Interviewer: The target is the DUF2922 domain-containing protein from Selenomonas: MKTLKMVFTLEAGGNITYSLNDPKEGLTRKEVTDVMQTMLDKKAVESAGEIATAIKDAYIYDASRLELE

The starting nanobody, numbered sequentially like the target, is: QVQLQESGGGLVQAGGSLRLSCAASGSLSNILRMGWYRQAPGKQRELVAAINRNGKPTYANSVKGRFTISRDNAANTVYLQMNSLKPEDTAVYYCNVLILNGLIGLYDYWGQGTQVTVSS

Folding the sequences together gives this model.
Amino acid sequence: MKTLKMVFTLEAGGNITYSLNDPKEGLTRKEVTDVMQTMLDKKAVESAGEIATAIKDAYIYDASRLELE
Amino acid sequence: QVQLQESGGGLVQAGGSLRLSCAASGSLSNILRMGWYRQAPGKQRELVAAINRNGKPTYANSVKGRFTISRDNAANTVYLQMNSLKPEDTAVYYCNVLILNGLIGLYDYWGQGTQVTVSS
Repeated sequence: MKTLKMVFTLEAGGNITYSLNDPKEGLTRKEVTDVMQTMLDKKAVESAGEIATAIKDAYIYDASRLELE
Repeated sequence: QVQLQESGGGLVQAGGSLRLSCAASGSLSNILRMGWYRQAPGKQRELVAAINRNGKPTYANSVKGRFTISRDNAANTVYLQMNSLKPEDTAVYYCNVLILNGLIGLYDYWGQGTQVTVSS
């Protein structure tokens, strides 16, 4: 299962991660970071009253569960 | 697709109260923010109140102390309690929902609006 992870830096220096399941195939870093910047511009990202101020990272996390025989 | 249904508007005398409701339905993944905007005749639409994913409210200065925004996450519903209403609060009130979808799109959805009229 693939999950898009979008990591932001909070005003006081901590981080918050937003996750999207089953992201569009072929996403580029620019497509993701453009949206992340818009989220920052709209002040739509925060944790416990602390506003996110910067993009820290963006990546695809791909993990699976293997059933035991 | 997201559908928004507002309710609770109407006519009220100055000093009175109203409670607006907005129920969201449809594809509701990753709601970042829910809120209320208003537009009076001849004026631009303005933010009234918003509540984010973590429940932190933001208010326009003109409504602080009089209006309270809240949300019911189980019902995907946002409320605006409007107390001490003034004639200048007269406007069409629009529900707004900001959604991030899995195609990496950031979308604003809007309700049809509900009229609030405050008579002196």

Designer: Every structure and binding effect we discuss is a computed prediction, not a measurement.

Interviewer: How does R53G+L98Y compare with the starting design?

Designer: It probably underperforms. The binder loses a charge in CDR2 and gains an aromatic ring in CDR3. Neither design docks reliably, so contacts cannot explain the decline.

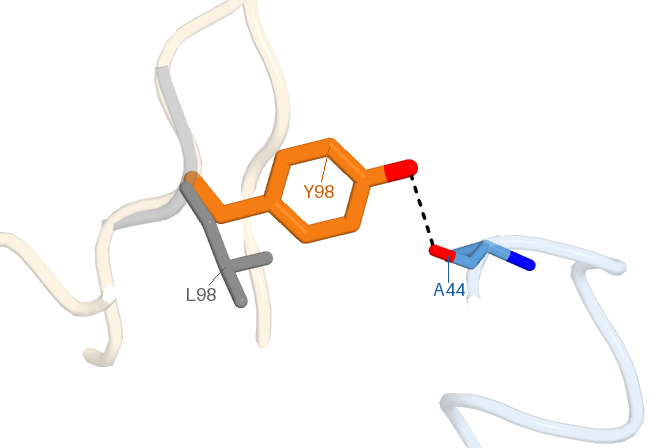
L98Y near target Ala44, with the old binder overlaid on the new pose: old side chain gray, new orange, target blue. Only one of the repeated predictions is pictured each time, with dashes for its possible hydrogen bonds; the text follows the consensus of the predictions, so the two can differ.

Interviewer: Is L100W a downgrade from the start?

Designer: Yes, a predicted downgrade. Tryptophan adds considerable bulk to CDR3, but the binder's placement remains uncertain. The start stays the incumbent.

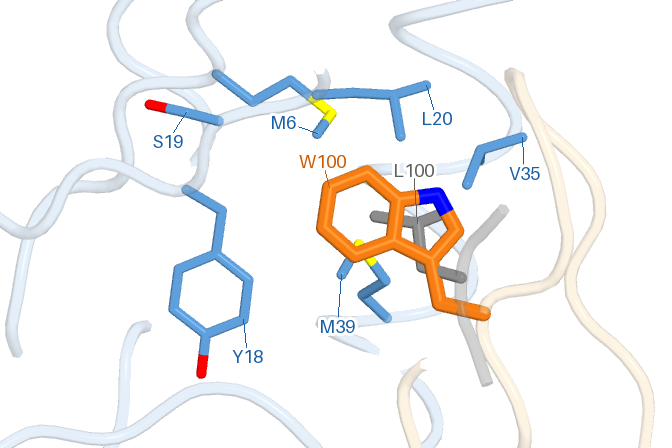
L100W with target Met6, Tyr18, Leu20 and Met39.

Interviewer: Is N54D+G102T a poorer binder?

Designer: No, it is predicted to be far better, and becomes the incumbent. A defined pose appears, with backbone-to-backbone hydrogen bonds from CDR2's Asp54 to target Ala48 and from CDR3's Thr102 to target Lys24. Replacing flexible glycine may steady CDR3, but neither substitution is tested alone.

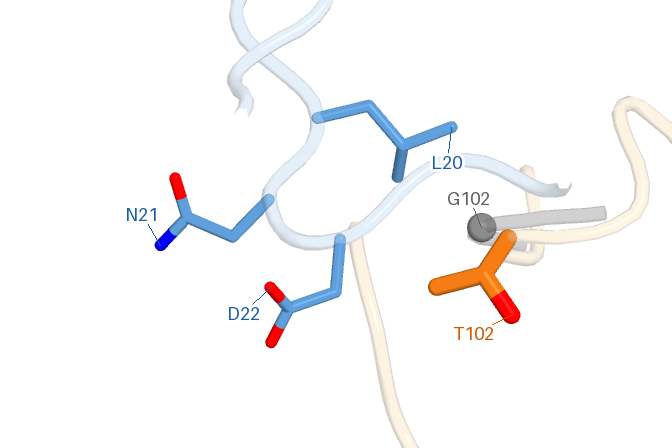
G102T beside target Leu20, Asn21 and Asp22.

Interviewer: Up, down or flat: how does I31V affect binding?

Designer: Flat, in the prediction, so the incumbent stays. Neither side chain makes lasting contact from this CDR1 position. Binder Asp108 loses its salt bridge to target Lys42 at no evident cost.

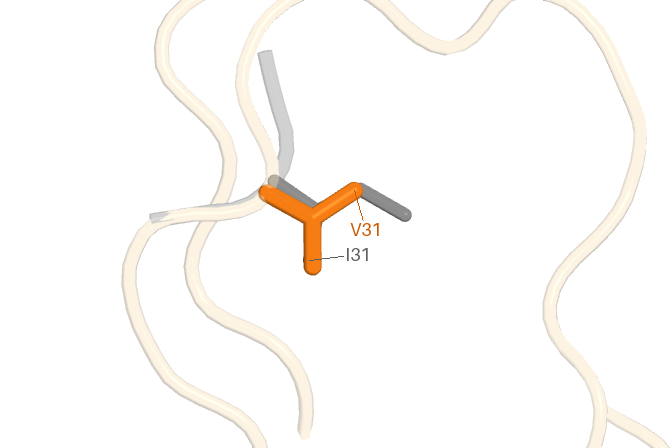
I31V, with no target residue close enough to draw.

Interviewer: What would you anticipate from I31V+T58S+I99L+T102S?

Designer: A predicted decline. Binder positions 31, 58 and 99 lack steady target contact before and after, and Ser102 keeps the backbone bond to target Lys24. The cost may be indirect: despite gains elsewhere, binder Asn52 lets go of target Lys43 and Ala44.

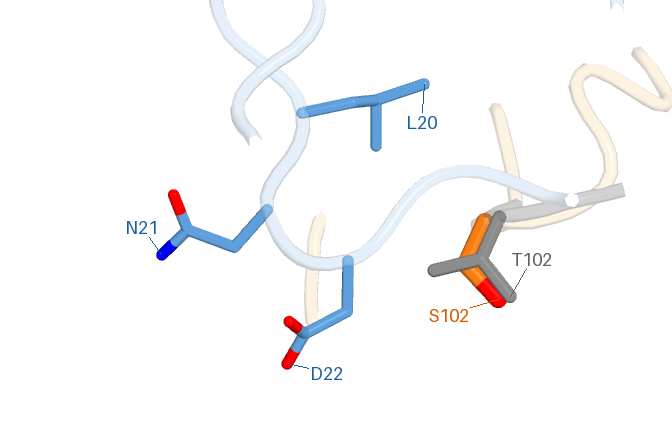
T102S beside target Leu20, Asn21 and Asp22.

Interviewer: In which direction does L98V+I104F move binding?

Designer: Sharply downward, by the computation. In the incumbent's CDR3, Leu98 rests against target Lys42, and Ile104 against target Leu27 and Val35. The variant has no dependable pose. Valine may be too short or phenylalanine too bulky, but their effects cannot be separated.

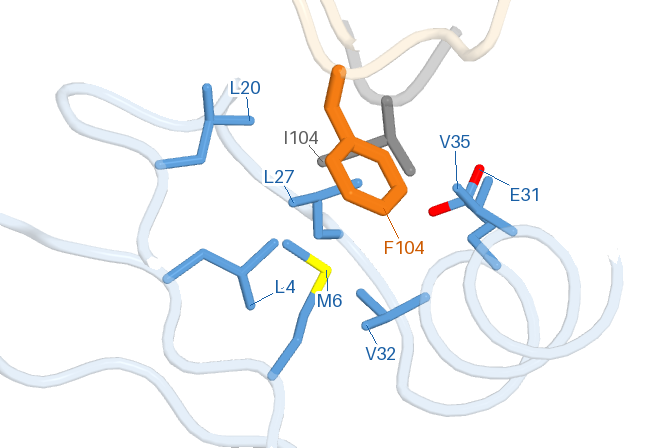
I104F among target Leu4, Leu20, Leu27, Val32 and Val35.

Interviewer: How does I104L compare with the incumbent?

Designer: It probably outperforms it, and is carried forward. Leu104 keeps target Leu27 and Val35 while also reaching Leu4, Leu20 and Val32. Leucine branches farther from the backbone than isoleucine, which seems to suit this hydrophobic patch between strands and helix. The gain comes despite binder Thr102 losing its backbone bond to target Lys24.

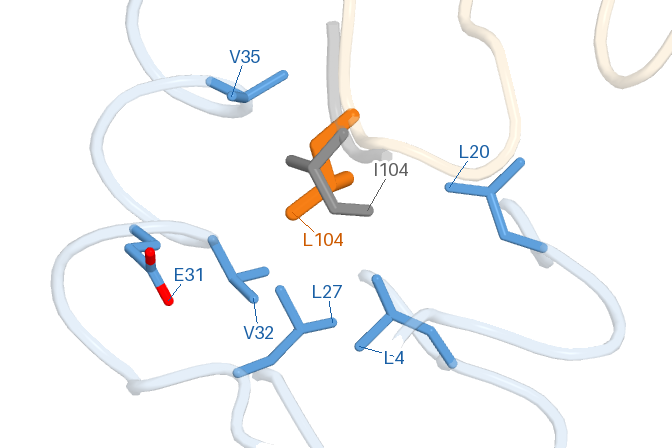
I104L among target Leu4, Leu20, Leu27, Val32 and Val35.

Interviewer: Should L32I+L103A be considered a downgrade?

Designer: Yes, a large predicted one. In CDR1, Leu32 touches target Tyr18, Met39 and Ala44, whereas Ile32 misses Ala44. CDR3's position 103 only grazes target Lys24 either way. CDR2 also loses hydrogen bonds to target Glu46 and Ala48.

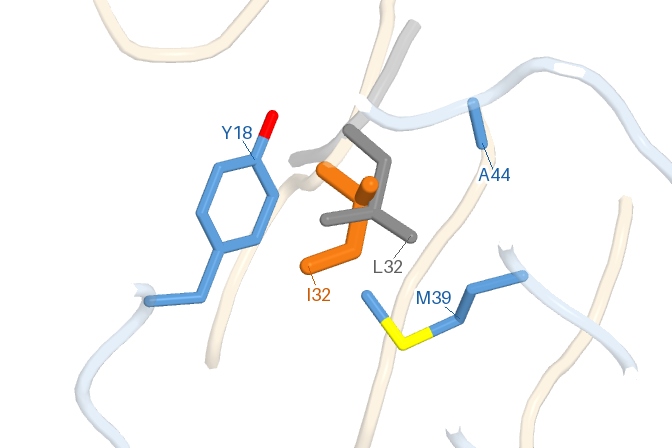
L32I with target Tyr18, Met39 and Ala44.

Interviewer: Is L32I alone a poorer binder?

Designer: Yes, it is modelled as far poorer, so the drop does not require L103A. Again Ile32 misses target Ala44, while binder Asn52 loses target Lys43 and Ala44, and Asp54 its backbone bond to target Ala48. In this pose, leucine's reach may help keep CDR2 seated.

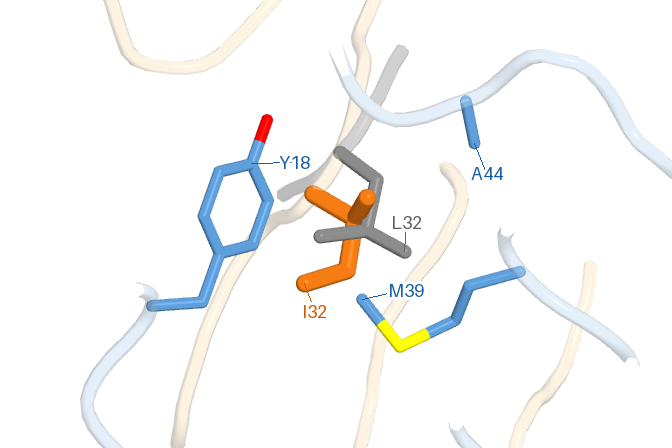
L32I alone, with target Tyr18, Met39 and Ala44.

Interviewer: Up, down or flat for K56S+L98D+L104Y+D108Q?

Designer: Far down in the prediction, with no trustworthy pose. The incumbent's Lys56 engages target Glu46, Ala48 and Gly49, its Leu98 lies against target Lys42, and its Asp108 just brushes that lysine. Putting a large, hydroxyl-bearing tyrosine into the nonpolar patch around binder Leu104 is one plausible cause among four.

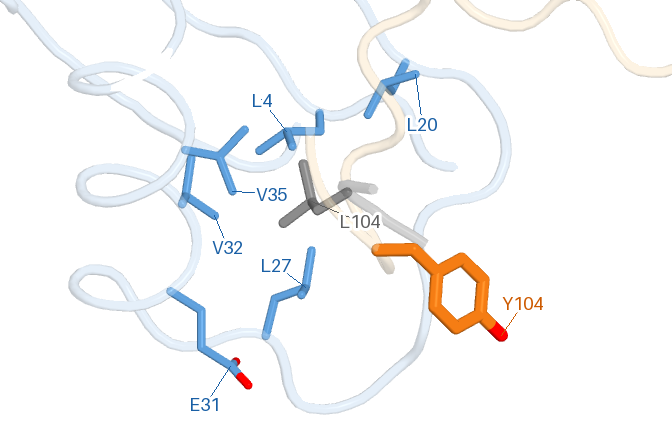
L104Y overlaid on the earlier design's pose, near target Leu4, Leu20, Leu27, Val32 and Val35.

Interviewer: What do you expect from R33K+L100Q+L103Y+L106F?

Designer: A steep predicted decline, again without a settled pose. Binder Arg33 hydrogen-bonds to the target backbone at Lys42 and Lys43, which lysine may not reproduce. Leu100 meets target Met6, Leu20 and Met39, probably poor company for polar glutamine. Leu106 fits against target Thr38, Met39 and Lys42, while Leu103 is marginal. No single substitution can be blamed.

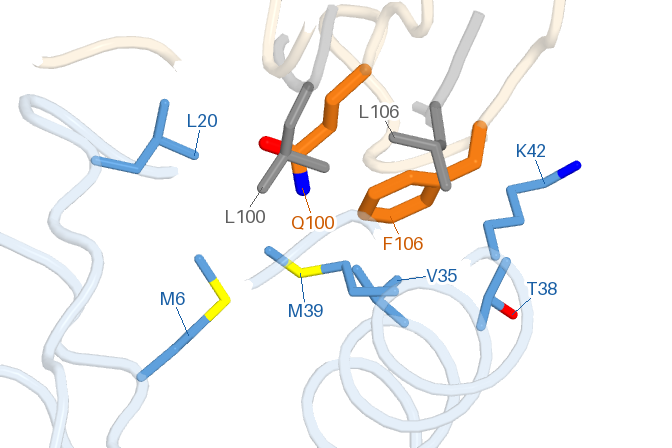
L106F and L100Q with target Met6, Leu20, Thr38, Met39 and Lys42.

Interviewer: Which way does K56S move binding?

Designer: Strongly downward, as modelled. In CDR2, Lys56 bonds through its backbone to target Glu46 and lies along Ala48 and Gly49. Serine offers only a hydrogen bond to Gly49's backbone, and binder Leu32 and Arg33 both lose target Ala44. The shorter side chain may loosen this incumbent's hold on that loop.

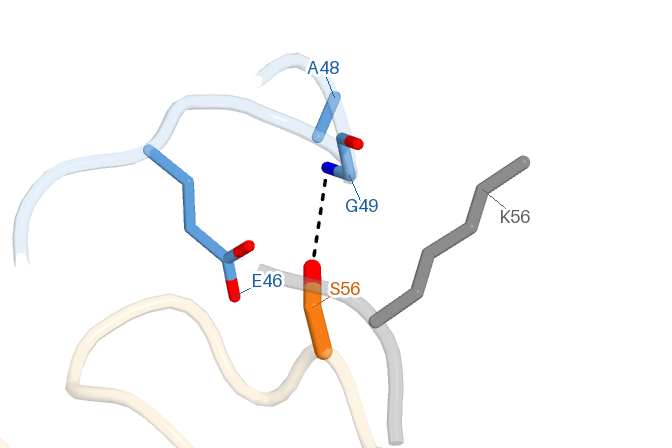
K56S beside target Glu46, Ala48 and Gly49.

Interviewer: How does T58S fare against the incumbent?

Designer: It probably underperforms by a wide margin. Neither residue holds the target steadily from this CDR2 position, so direct contacts do not explain it. Elsewhere, binder Asn30 loses target Ser19 and binder Asn52 loses target Ala44, suggesting a wider shift.

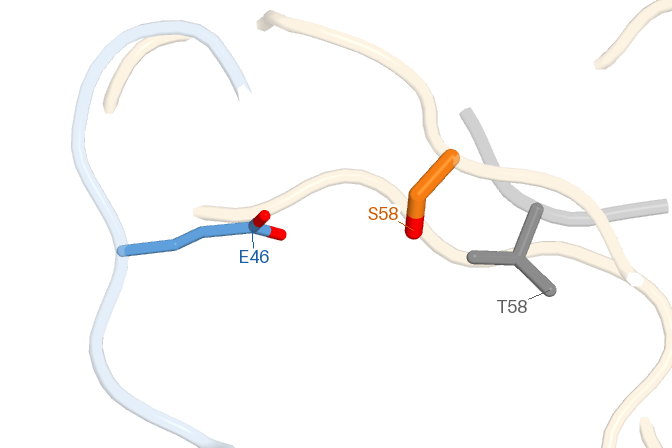
T58S near target Glu46.

Interviewer: Is I31V+R53F+K56S+L103A a downgrade?

Designer: No, a predicted upgrade, and the new incumbent. Where CDR2's Arg53 touches only target Tyr18, Phe53 covers Ile16, Thr17, Tyr18 and Val45, a largely nonpolar surface suited to a ring. Ser56 hydrogen-bonds to target Ala48's backbone, Val31 brushes target Tyr18, and Ala103 settles against target Lys24. Binder Arg33 gains a salt bridge to target Glu46, while binder Leu32 leaves target Ala44.

Phe53 is a tempting explanation, but is not isolated. K56S, harmful alone, is tolerated in this company.

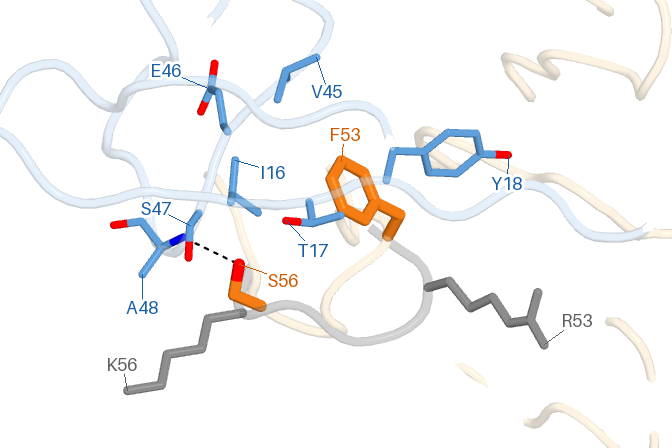
K56S and R53F with target Ile16, Tyr18, Val45 and Ala48, the old binder overlaid on the new pose.

Interviewer: Is F53I+D54S+S56K+L104I a poorer binder?

Designer: Yes, predicted to be far poorer. Ile53 loses the ring's contacts, Ser54 gives up aspartate's hold on target Ile16 and Ser47, and Lys56 scarcely reaches target Ala48. Ile104 gains target Leu4 but loses Glu31 and Val32. Much of CDR2 disengages, which plausibly contributes to the drop.

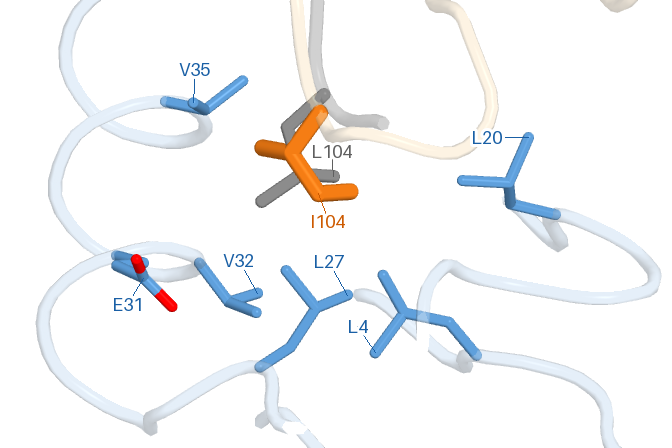
L104I among target Leu4, Leu27, Glu31, Val32 and Val35.

Interviewer: Up, down or flat for L32I on the present incumbent?

Designer: Up, in the prediction, and it is kept. Both residues touch target Tyr18 and Met39. Leucine has already left target Ala44, so isoleucine no longer costs that contact, which may explain why the earlier penalty vanishes. The gain itself is less clear: target Met39 simply trades binder Leu100 for Leu106.

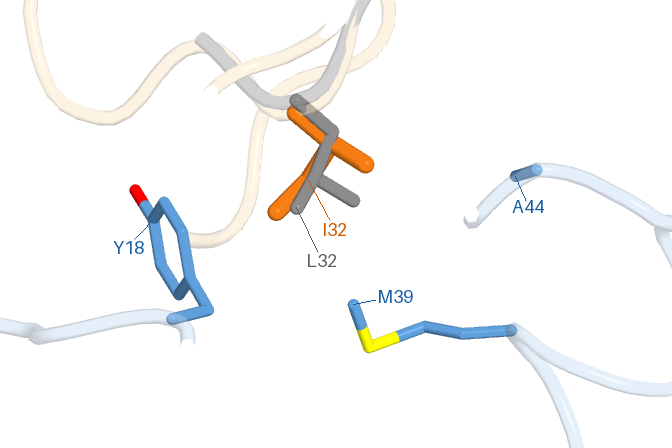
L32I beside target Tyr18, Met39 and Ala44.

Interviewer: Which design is best overall?

Designer: That one, predicted to bind far better than the start. It carries I31V+L32I+R53F+N54D+K56S+G102T+L103A+I104L: QVQLQESGGGLVQAGGSLRLSCAASGSLSNVIRMGWYRQAPGKQRELVAAINFDGSPTYANSVKGRFTISRDNAANTVYLQMNSLKPEDTAVYYCNVLILNTALGLYDYWGQGTQVTVSS

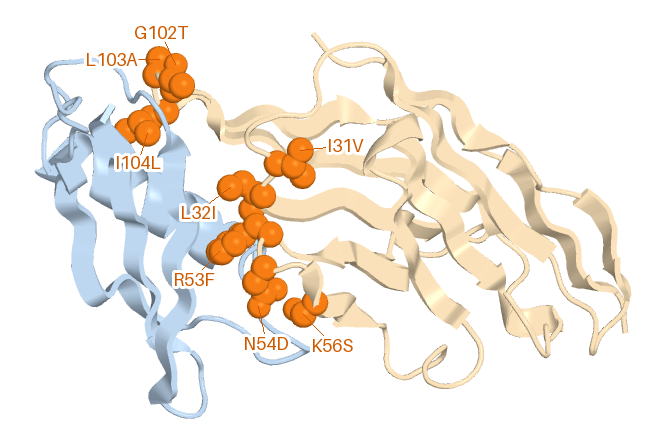
The final complex, target pale blue and binder pale orange, with side chains that differ from the start as orange spheres.

Interviewer: What does this target want from a binder?

Designer: The predictions favor aliphatic side chains in CDR3: Leu104 against target Leu27, Val32 and Val35, Leu100 against target Met6 and Tyr18, and Leu98 and Leu106 along the target helix near Lys42. Binder Ile32 and aromatic Phe53 extend that hydrophobic contact around target Tyr18.

They also favor polar partners for the target loop from Lys43 to Ala48, supplied by binder Arg33, Asp54, Ser56 and Thr58. Binder Asn30 and Thr102 add backbone hydrogen bonds, and Asp108 pairs with target Lys42.

They disfavor serine at binder position 58 and variants with aromatic or polar replacements at 98, 100, 104 or 106, though most of that CDR3 evidence comes from combined substitutions. Positions 32 and 56 need judging in context, because the same substitution appears in both predicted losses and predicted gains.